User: The target is bacteriohemerythrin: MQQKYINWDEKFSVHVEIIDSQHKKLFESINTLLQLMEKEIIIEDLEEILDDMFDYFDYHFSSEEKLIKKHPEFEHHRQRHLEFINNVKEYNNKFLAKDPEIIAEKMFVFLSEWLQNHILREDRYSFDYLQKHNLLKDEA

The starting nanobody, numbered sequentially like the target, is: QVQLQESGGGLVQAGGSLRLSCAASGSVTFPVLVTWYRQAPGKQREWVATMRLVLRTKYASSVEGRFTLSRDNAKNTVYLQMNSLKPEDTAVYYCNLRYRGRDYWGQGTQVTVSS

Modelled complex:
Amino acid sequence: MQQKYINWDEKFSVHVEIIDSQHKKLFESINTLLQLMEKEIIIEDLEEILDDMFDYFDYHFSSEEKLIKKHPEFEHHRQRHLEFINNVKEYNNKFLAKDPEIIAEKMFVFLSEWLQNHILREDRYSFDYLQKHNLLKDEA
Amino acid sequence: QVQLQESGGGLVQAGGSLRLSCAASGSVTFPVLVTWYRQAPGKQREWVATMRLVLRTKYASSVEGRFTLSRDNAKNTVYLQMNSLKPEDTAVYYCNLRYRGRDYWGQGTQVTVSS
Repeated sequence: MQQKYINWDEKFSVHVEIIDSQHKKLFESINTLLQLMEKEIIIEDLEEILDDMFDYFDYHFSSEEKLIKKHPEFEHHRQRHLEFINNVKEYNNKFLAKDPEIIAEKMFVFLSEWLQNHILREDRYSFDYLQKHNLLKDEA
Repeated sequence: QVQLQESGGGLVQAGGSLRLSCAASGSVTFPVLVTWYRQAPGKQREWVATMRLVLRTKYASSVEGRFTLSRDNAKNTVYLQMNSLKPEDTAVYYCNLRYRGRDYWGQGTQVTVSS
């Protein structure tokens, strides 16, 4: 069954432009996995896309954590980012011996679900609280 | 910023083992793409091994089967286990981290393998 592209919707907005922009970029990067699957995947292309995407996840987590550090549950939210690394590694290990198309598909499913749920359950909660309590003024 | 610190080099007899460490600190949350290089006197820098977050670690043919990369994410550290060392492995070993499109290098650690 062919996977469906993930699309930005306003329900994902945290009402902070820099973070929304980074989330949109991550949506685009994850969708590139589906675009890559439209033809025979060269493993080096998959490597480059995944390396760049995870480098951007690291940048994004750093940006987000700077803004949410005053949240009472900051450490819980940061722990979710740290668990992301472990989850990615464990998920990849299940499919490491598979061909590149299988790896790309399974990685797409994992990343698309993780990102959407993380935004809706953790990011929006954290930023809504910070905005309600006027705690975002110090971050760029 | 990003800082890398290599350690674990030294003098060892042929057939011996060493474990090099590359510890990342600063703004890096997790090292995604870490590469080891080595450079012997008077020679060009040579690729040794690359570790990614996903997909398999790759090794130069000259070290495959003898060298192993591993990581400890809690310490932001990547290790290069070097077994069955040969005199031709003598070099300064450098750790490289690719982060936000830039390359960060450690200072290097000397490995000397005596015959």

Reply: All structures and binding outcomes here are predictions, with no affinity measurements behind them.

User: What do Thr29Met, Leu53Tyr and Arg98Ser do to the nanobody?

Reply: Thr29 in CDR1 hydrogen-bonds to target Asp58, Leu53 in CDR2 rests on target Phe54 and Val88, and Arg98 in CDR3 grazes target Asp55. Predicted binding is much weaker, so the starting design remains the reference. The variant has no reliable placement, leaving the responsible substitution unclear.

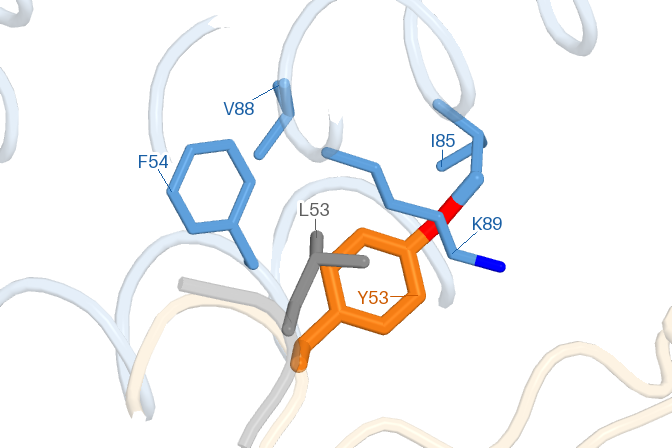
Leu53Tyr is shown near target Phe54 and Val88, with the old side chain gray, the new one orange and target residues blue. Here and below, any dashes link polar atoms that lie close in one sampled model; the text counts only contacts that most of the models share.

User: What about Leu33His with Arg56Leu?

Reply: Leu33 in CDR1 lies against target Asp51, and Arg56 in CDR2 just reaches target Leu96. The modelled interaction gets weaker. His33 hydrogen-bonds to target Asp51, while Leu56 makes no lasting contact. Removing a positive charge near this acidic surface may outweigh the new bond.

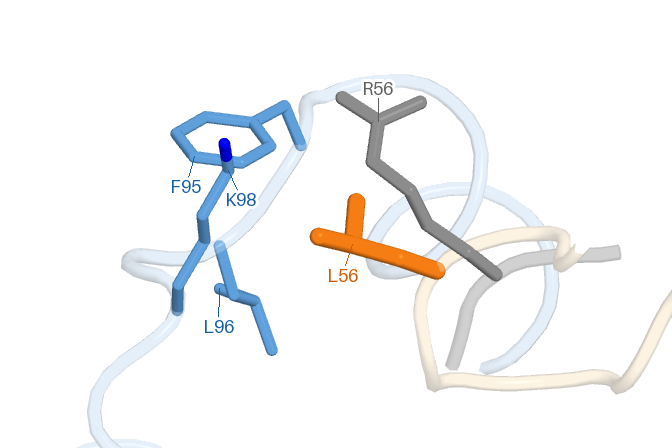
Arg56Leu is shown with target Phe95, Leu96 and Lys98.

User: And Val32Pro with Val54Ile?

Reply: Both valines touch target Phe54, and Val54 in CDR2 also meets target Leu50 and Asn92. The pair is strongly disfavored by the calculation. No dependable pose emerges; proline may distort CDR1, or isoleucine may fit poorly.

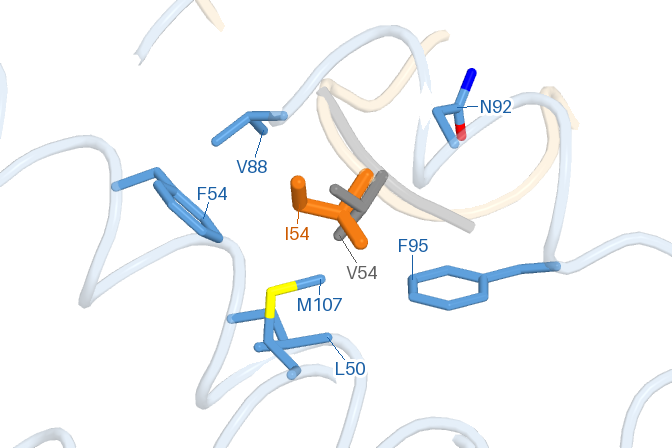
Val54Ile appears among target Leu50, Phe54 and Asn92.

User: How do Leu53Asp and Arg56Gln fare?

Reply: Leu53 covers target Phe54 and Val88, while Arg56 brushes target Leu96. This variant is predicted to bind far more weakly. Its placement is uncertain, but burying a carboxylate against nonpolar side chains is probably costly, and both substitutions make the binder more negative.

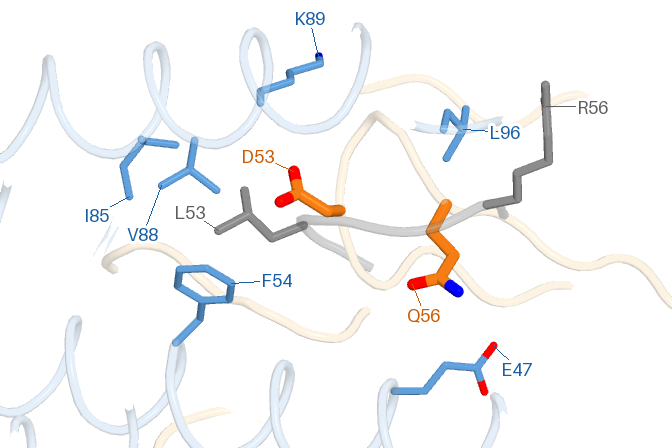
Leu53Asp and Arg56Gln are laid onto the reference pose near target Phe54, Val88 and Leu96.

User: What happens with Leu55Gly and Arg56Pro?

Reply: Leu55 in CDR2 nestles among target Ile43, Leu46, Glu47, Leu50 and Ile103, whereas Arg56 only skims target Leu96. Predicted binding is weaker. The new contacts cannot be assigned reliably, though glycine presumably gives up the leucine's hydrophobic packing.

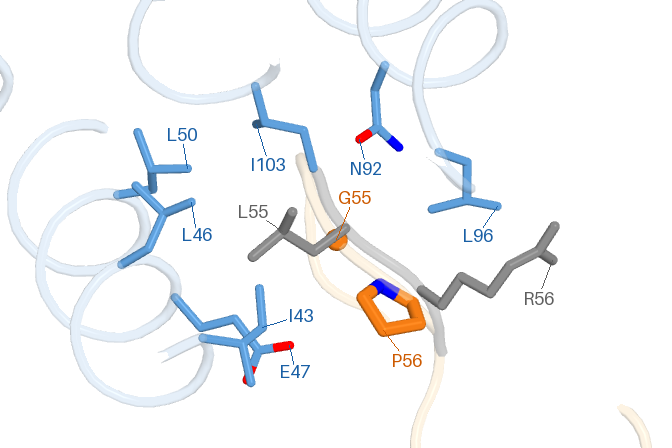
Leu55Gly and Arg56Pro are shown with target Leu46, Leu50 and Leu96.

User: What about Val54Gln with Arg100Tyr?

Reply: Val54 contacts target Leu50, Phe54 and Asn92. Arg100 in CDR3 has a backbone hydrogen bond with target Asp55 and leans on target Tyr59. The change is computed to be very unfavorable. There is no trustworthy pose, but a polar amide on a largely nonpolar patch and the lost charge are both plausible causes.

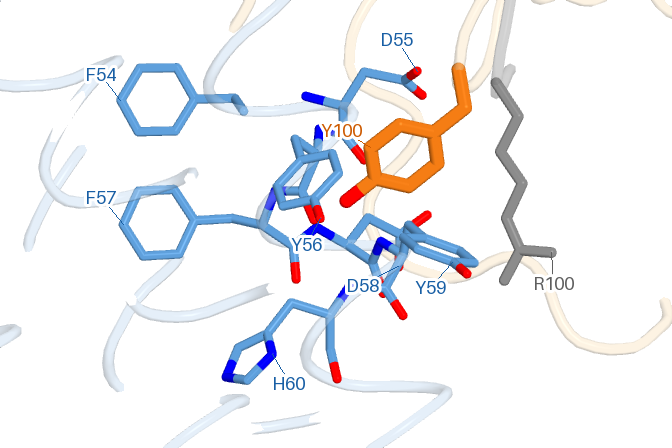
Arg100Tyr is overlaid on the reference pose beside target Asp55 and Tyr59.

User: And Leu55Ile, Tyr99Phe and Arg100Lys?

Reply: Leu55 occupies the patch around target Leu50, Tyr99 in CDR3 lies against target Asp58, and Arg100 meets target Asp55 and Tyr59. The modelled interaction gets much weaker, with no settled placement. All three substitutions are conservative, so exact shape or hydrogen bonding may matter at one or more of these sites.

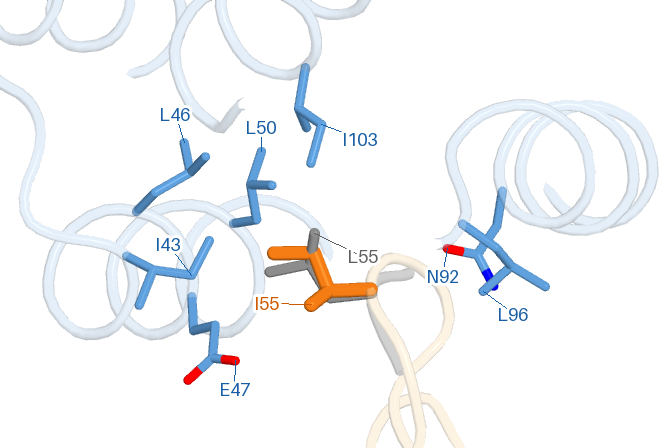
Leu55Ile appears with target Ile43, Leu46, Leu50 and Ile103.

User: What do Phe30Tyr, Arg52Pro and Leu53Asp do?

Reply: Phe30 in CDR1 touches target Asp58, Phe61 and Ile85. Arg52 in CDR2 forms salt bridges with target Glu47 and Asp51, and Leu53 sits on target Phe54 and Val88. The calculation strongly disfavors this variant and cannot place it reliably. Removing the bridging arginine while adding an acid beside it is a likely cause.

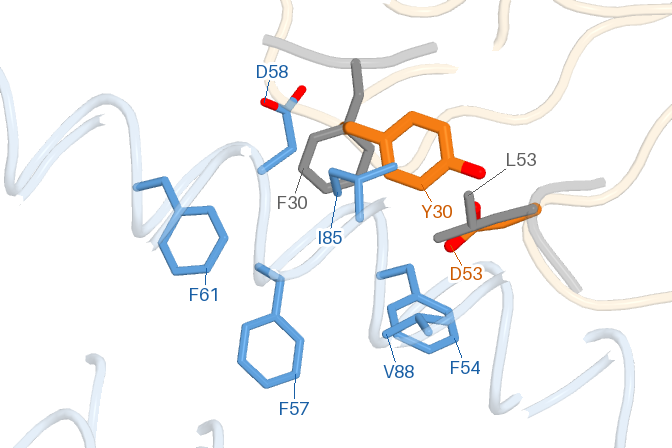
Phe30Tyr and Leu53Asp are laid onto the reference pose near target Phe54, Phe61 and Ile85.

User: How about Phe30Ser with Leu33Lys?

Reply: Phe30 lies against target Asp58, Phe61 and Ile85, and Leu33 against target Asp51. Predicted binding is stronger, and this variant becomes the reference. Ser30 keeps the contact with target Asp58, while Lys33 only grazes Asp51. Elsewhere, binder Val32 gains contact with target Asp55, and binder Arg56 and framework Asn73 hydrogen-bond to the target's Leu96 backbone and Lys89, respectively. Binder Thr29 loses its backbone bond to target Asp58, and Tyr99 its packing there. Added positive charge or a small resettling of the loops may help, but neither substitution can be credited alone.

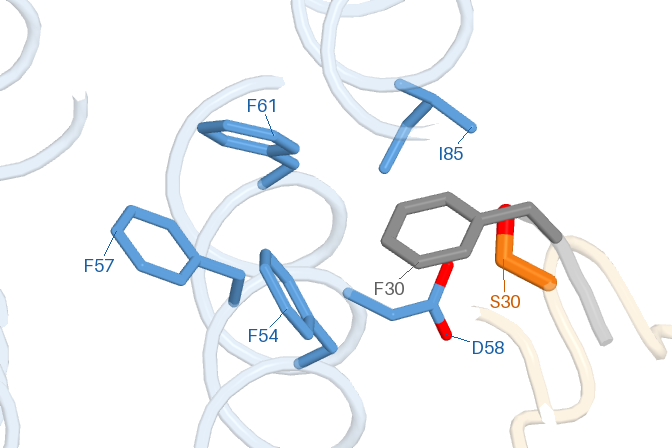
Phe30Ser is shown with target Asp58, Phe61 and Ile85.

User: What about Val32Lys, Leu55Asn and Gly101Tyr?

Reply: Val32 touches target Phe54 and Asp55, Leu55 fills the patch around target Leu50, and Gly101 in CDR3 has a backbone hydrogen bond with target Asp55. This variant is predicted to bind much more weakly. The binder shifts, leaving Lys32 and Asn55 without steady partners, while Tyr101 keeps the backbone bond and meets target Tyr56. New salt bridges form with target Glu48 and Asp55, but apparently cannot replace the lost hydrophobic packing.

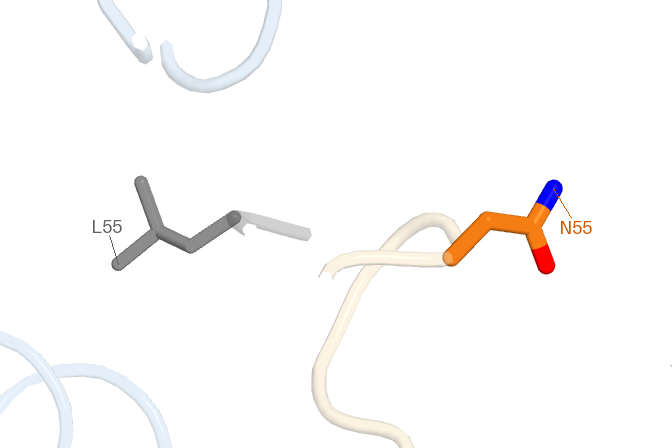
Leu55Asn is shown with the old binder laid onto the new pose and no target residue close enough to draw.

User: And Ser30Trp, Val54Pro and Tyr99Ala?

Reply: Ser30 touches target Asp58, Tyr99 hydrogen-bonds to it, and Val54 meets target Leu50, Phe54 and Asn92. The modelled interaction gets stronger, making this the new reference. In a shifted pose, Trp30 lies on target Ile85 and Lys89. Pro54 settles among target Phe54, Val88, Lys89, Tyr91, Asn92 and Phe95, with a backbone hydrogen bond to Asn92, while Ala99 hardly reaches target Asp58.

Binder Pro31 and Arg52 now contact target Phe54, and Lys33 forms a salt bridge with target Asp51, although Val32 loses its packing and Thr29 its hydrogen bond. Broader nonpolar packing and better charge pairing probably explain the combined gain.

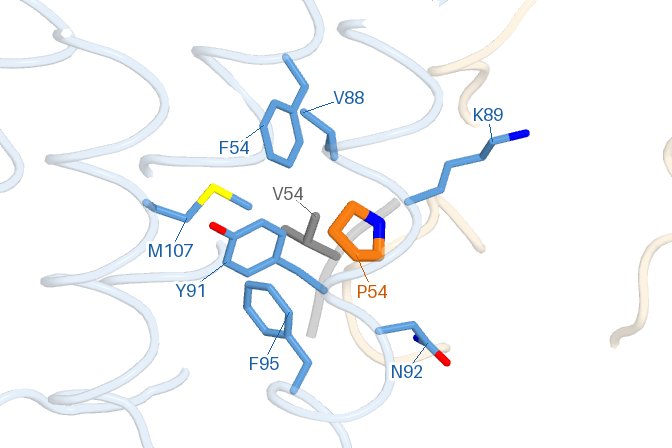
Val54Pro appears among target Phe54, Val88, Tyr91, Asn92 and Phe95.

User: How do Pro31Glu, Arg52Val and Leu55Tyr fare?

Reply: Pro31 in CDR1 rests on target Phe54 and Asp58, Arg52 bridges to target Asp51 and Asp55, and Leu55 touches target Glu47, Leu50, Asp51, Phe54 and Phe95. The set is computed to be highly unfavorable. No clear pose results; lost salt bridges, an acid near target Asp58 and crowding by tyrosine could each contribute.

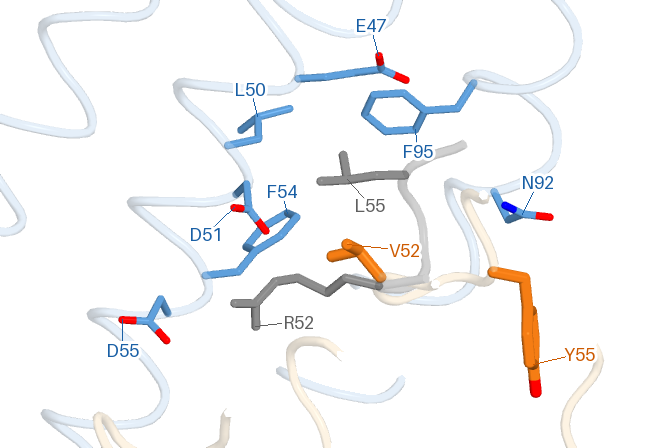
Leu55Tyr and Arg52Val are overlaid on the reference pose near target Leu50, Asp51, Phe54 and Asp55.

User: What happens with Pro31Phe, Arg56Ile and Ala99Gln?

Reply: Pro31 contacts target Phe54 and Asp58, and Ala99 skims the latter. Arg56 now forms salt bridges with target Glu44 and Glu47 and lies along target Ile43, Phe95 and the like-charged Lys98. Predicted binding is far weaker. The placement is unreliable, but isoleucine cannot keep those bridges, and phenylalanine may not fit the proline's space.

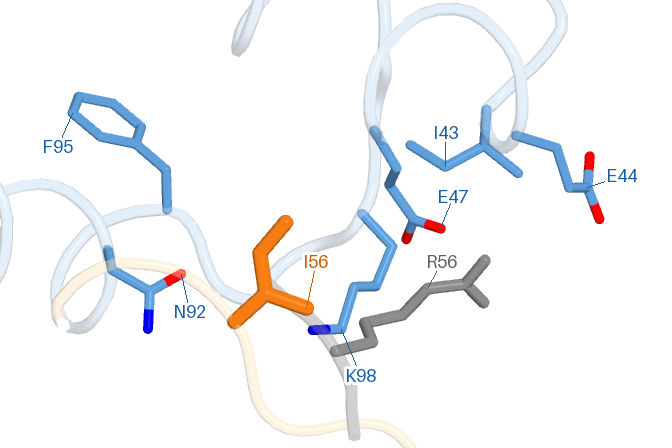
Arg56Ile is shown with target Glu44, Glu47, Phe95 and Lys98.

User: What about Arg52Lys with Leu53Phe?

Reply: Arg52 pairs with target Asp51 and Asp55 and leans on target Phe54, while Leu53 now just brushes target Asn92. The variant is heavily disfavored by the calculation, with no dependable pose. Lysine keeps the charge, so either arginine's broad guanidinium group matters or the new ring may disturb the fit.

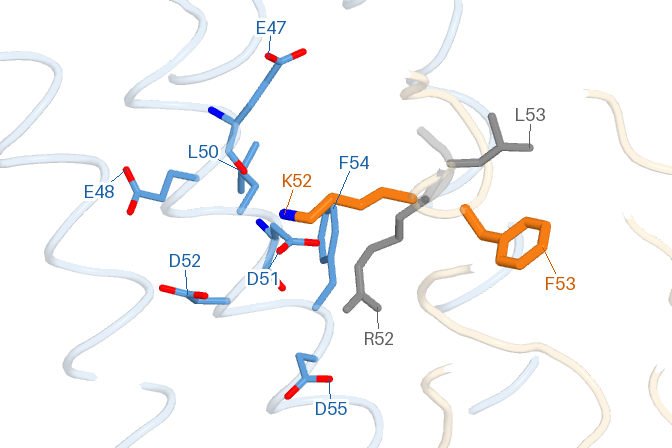
Arg52Lys and Leu53Phe are laid onto the reference pose near target Asp51, Phe54 and Asp55.

User: And Pro54Tyr, Leu55Phe and Arg100Leu?

Reply: Pro54 and Leu55 cover the patch around target Phe54 and Phe95, while Arg100 has a backbone hydrogen bond with target Asp58 and touches target Ser62. The modelled interaction gets weaker. The binder moves: Tyr54 hydrogen-bonds to target Asp58, both new rings touch target Phe54, and Leu100 meets target Asp55, Tyr56 and Tyr59. Binder Trp30 and Pro31 lose packing, suggesting that the bulkier CDR2 is accommodated at CDR1's expense.

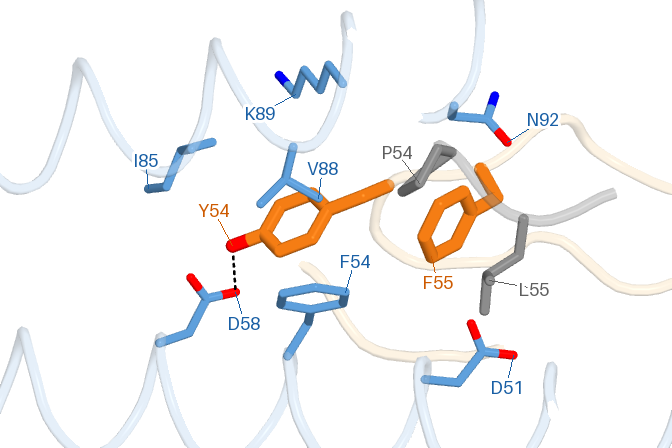
Pro54Tyr and Leu55Phe appear with target Phe54, Asp58, Val88 and Asn92.

User: What do Leu53Phe and Arg56Thr do?

Reply: Leu53 grazes target Asn92, and Arg56 bridges to target Glu44 and Glu47. This variant is predicted to bind much more weakly. In an altered pose, Phe53 lies on target Phe54, Val88 and Lys89, and Thr56 hydrogen-bonds to target Asp51. Binder Lys33 and Arg52 lose their salt bridges to that aspartate, so the added packing probably fails to repay the lost charge pairing.

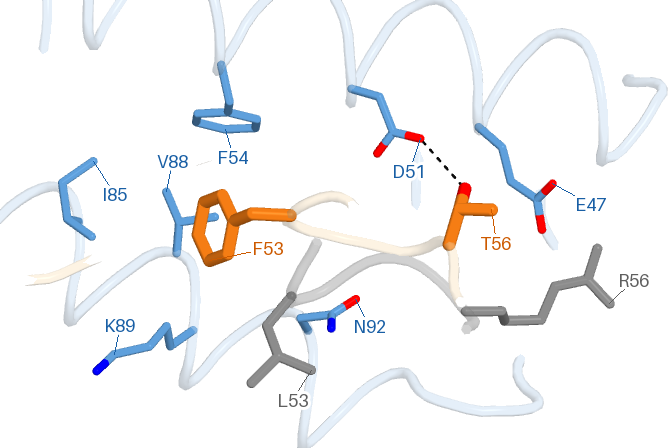
Arg56Thr and Leu53Phe are shown with target Glu47, Asp51, Phe54 and Val88.

User: Which design is best overall, and what does this target want?

Reply: The best carries Phe30Trp, Leu33Lys, Val54Pro and Tyr99Ala relative to the start, and its predicted binding is far stronger, with a confidently modelled interface: QVQLQESGGGLVQAGGSLRLSCAASGSVTWPVKVTWYRQAPGKQREWVATMRLPLRTKYASSVEGRFTLSRDNAKNTVYLQMNSLKPEDTAVYYCNLRARGRDYWGQGTQVTVSS

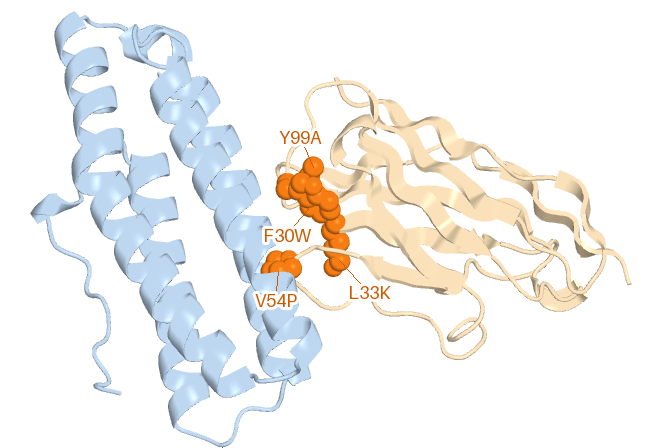
The whole complex is shown with the target pale blue, the binder pale orange and side chains that differ from the start as orange spheres.

The predictions favor a nonpolar center on the target's helices, bordered by positive charges. Binder Pro31, Pro54 and Leu55 supply compact nonpolar side chains around target Phe54, while Trp30 covers target Ile85 and Lys89. Along the acidic edge, binder Lys33 pairs with target Asp51, Arg52 with Asp51 and Asp55, Arg56 with Glu44 and Glu47, Lys58 with Glu47, and Arg98 with Asp55. Binder Arg100 adds a backbone hydrogen bond with target Asp58.

The calculations disfavor variants that add acids, replace binder Arg52, Leu55, Arg56 or Arg100, or put polar or aromatic side chains at binder positions 53 to 55. Because the substitutions come in groups, these preferences are inferences, but they point toward preserving the close fit of CDR2 together with its salt bridges.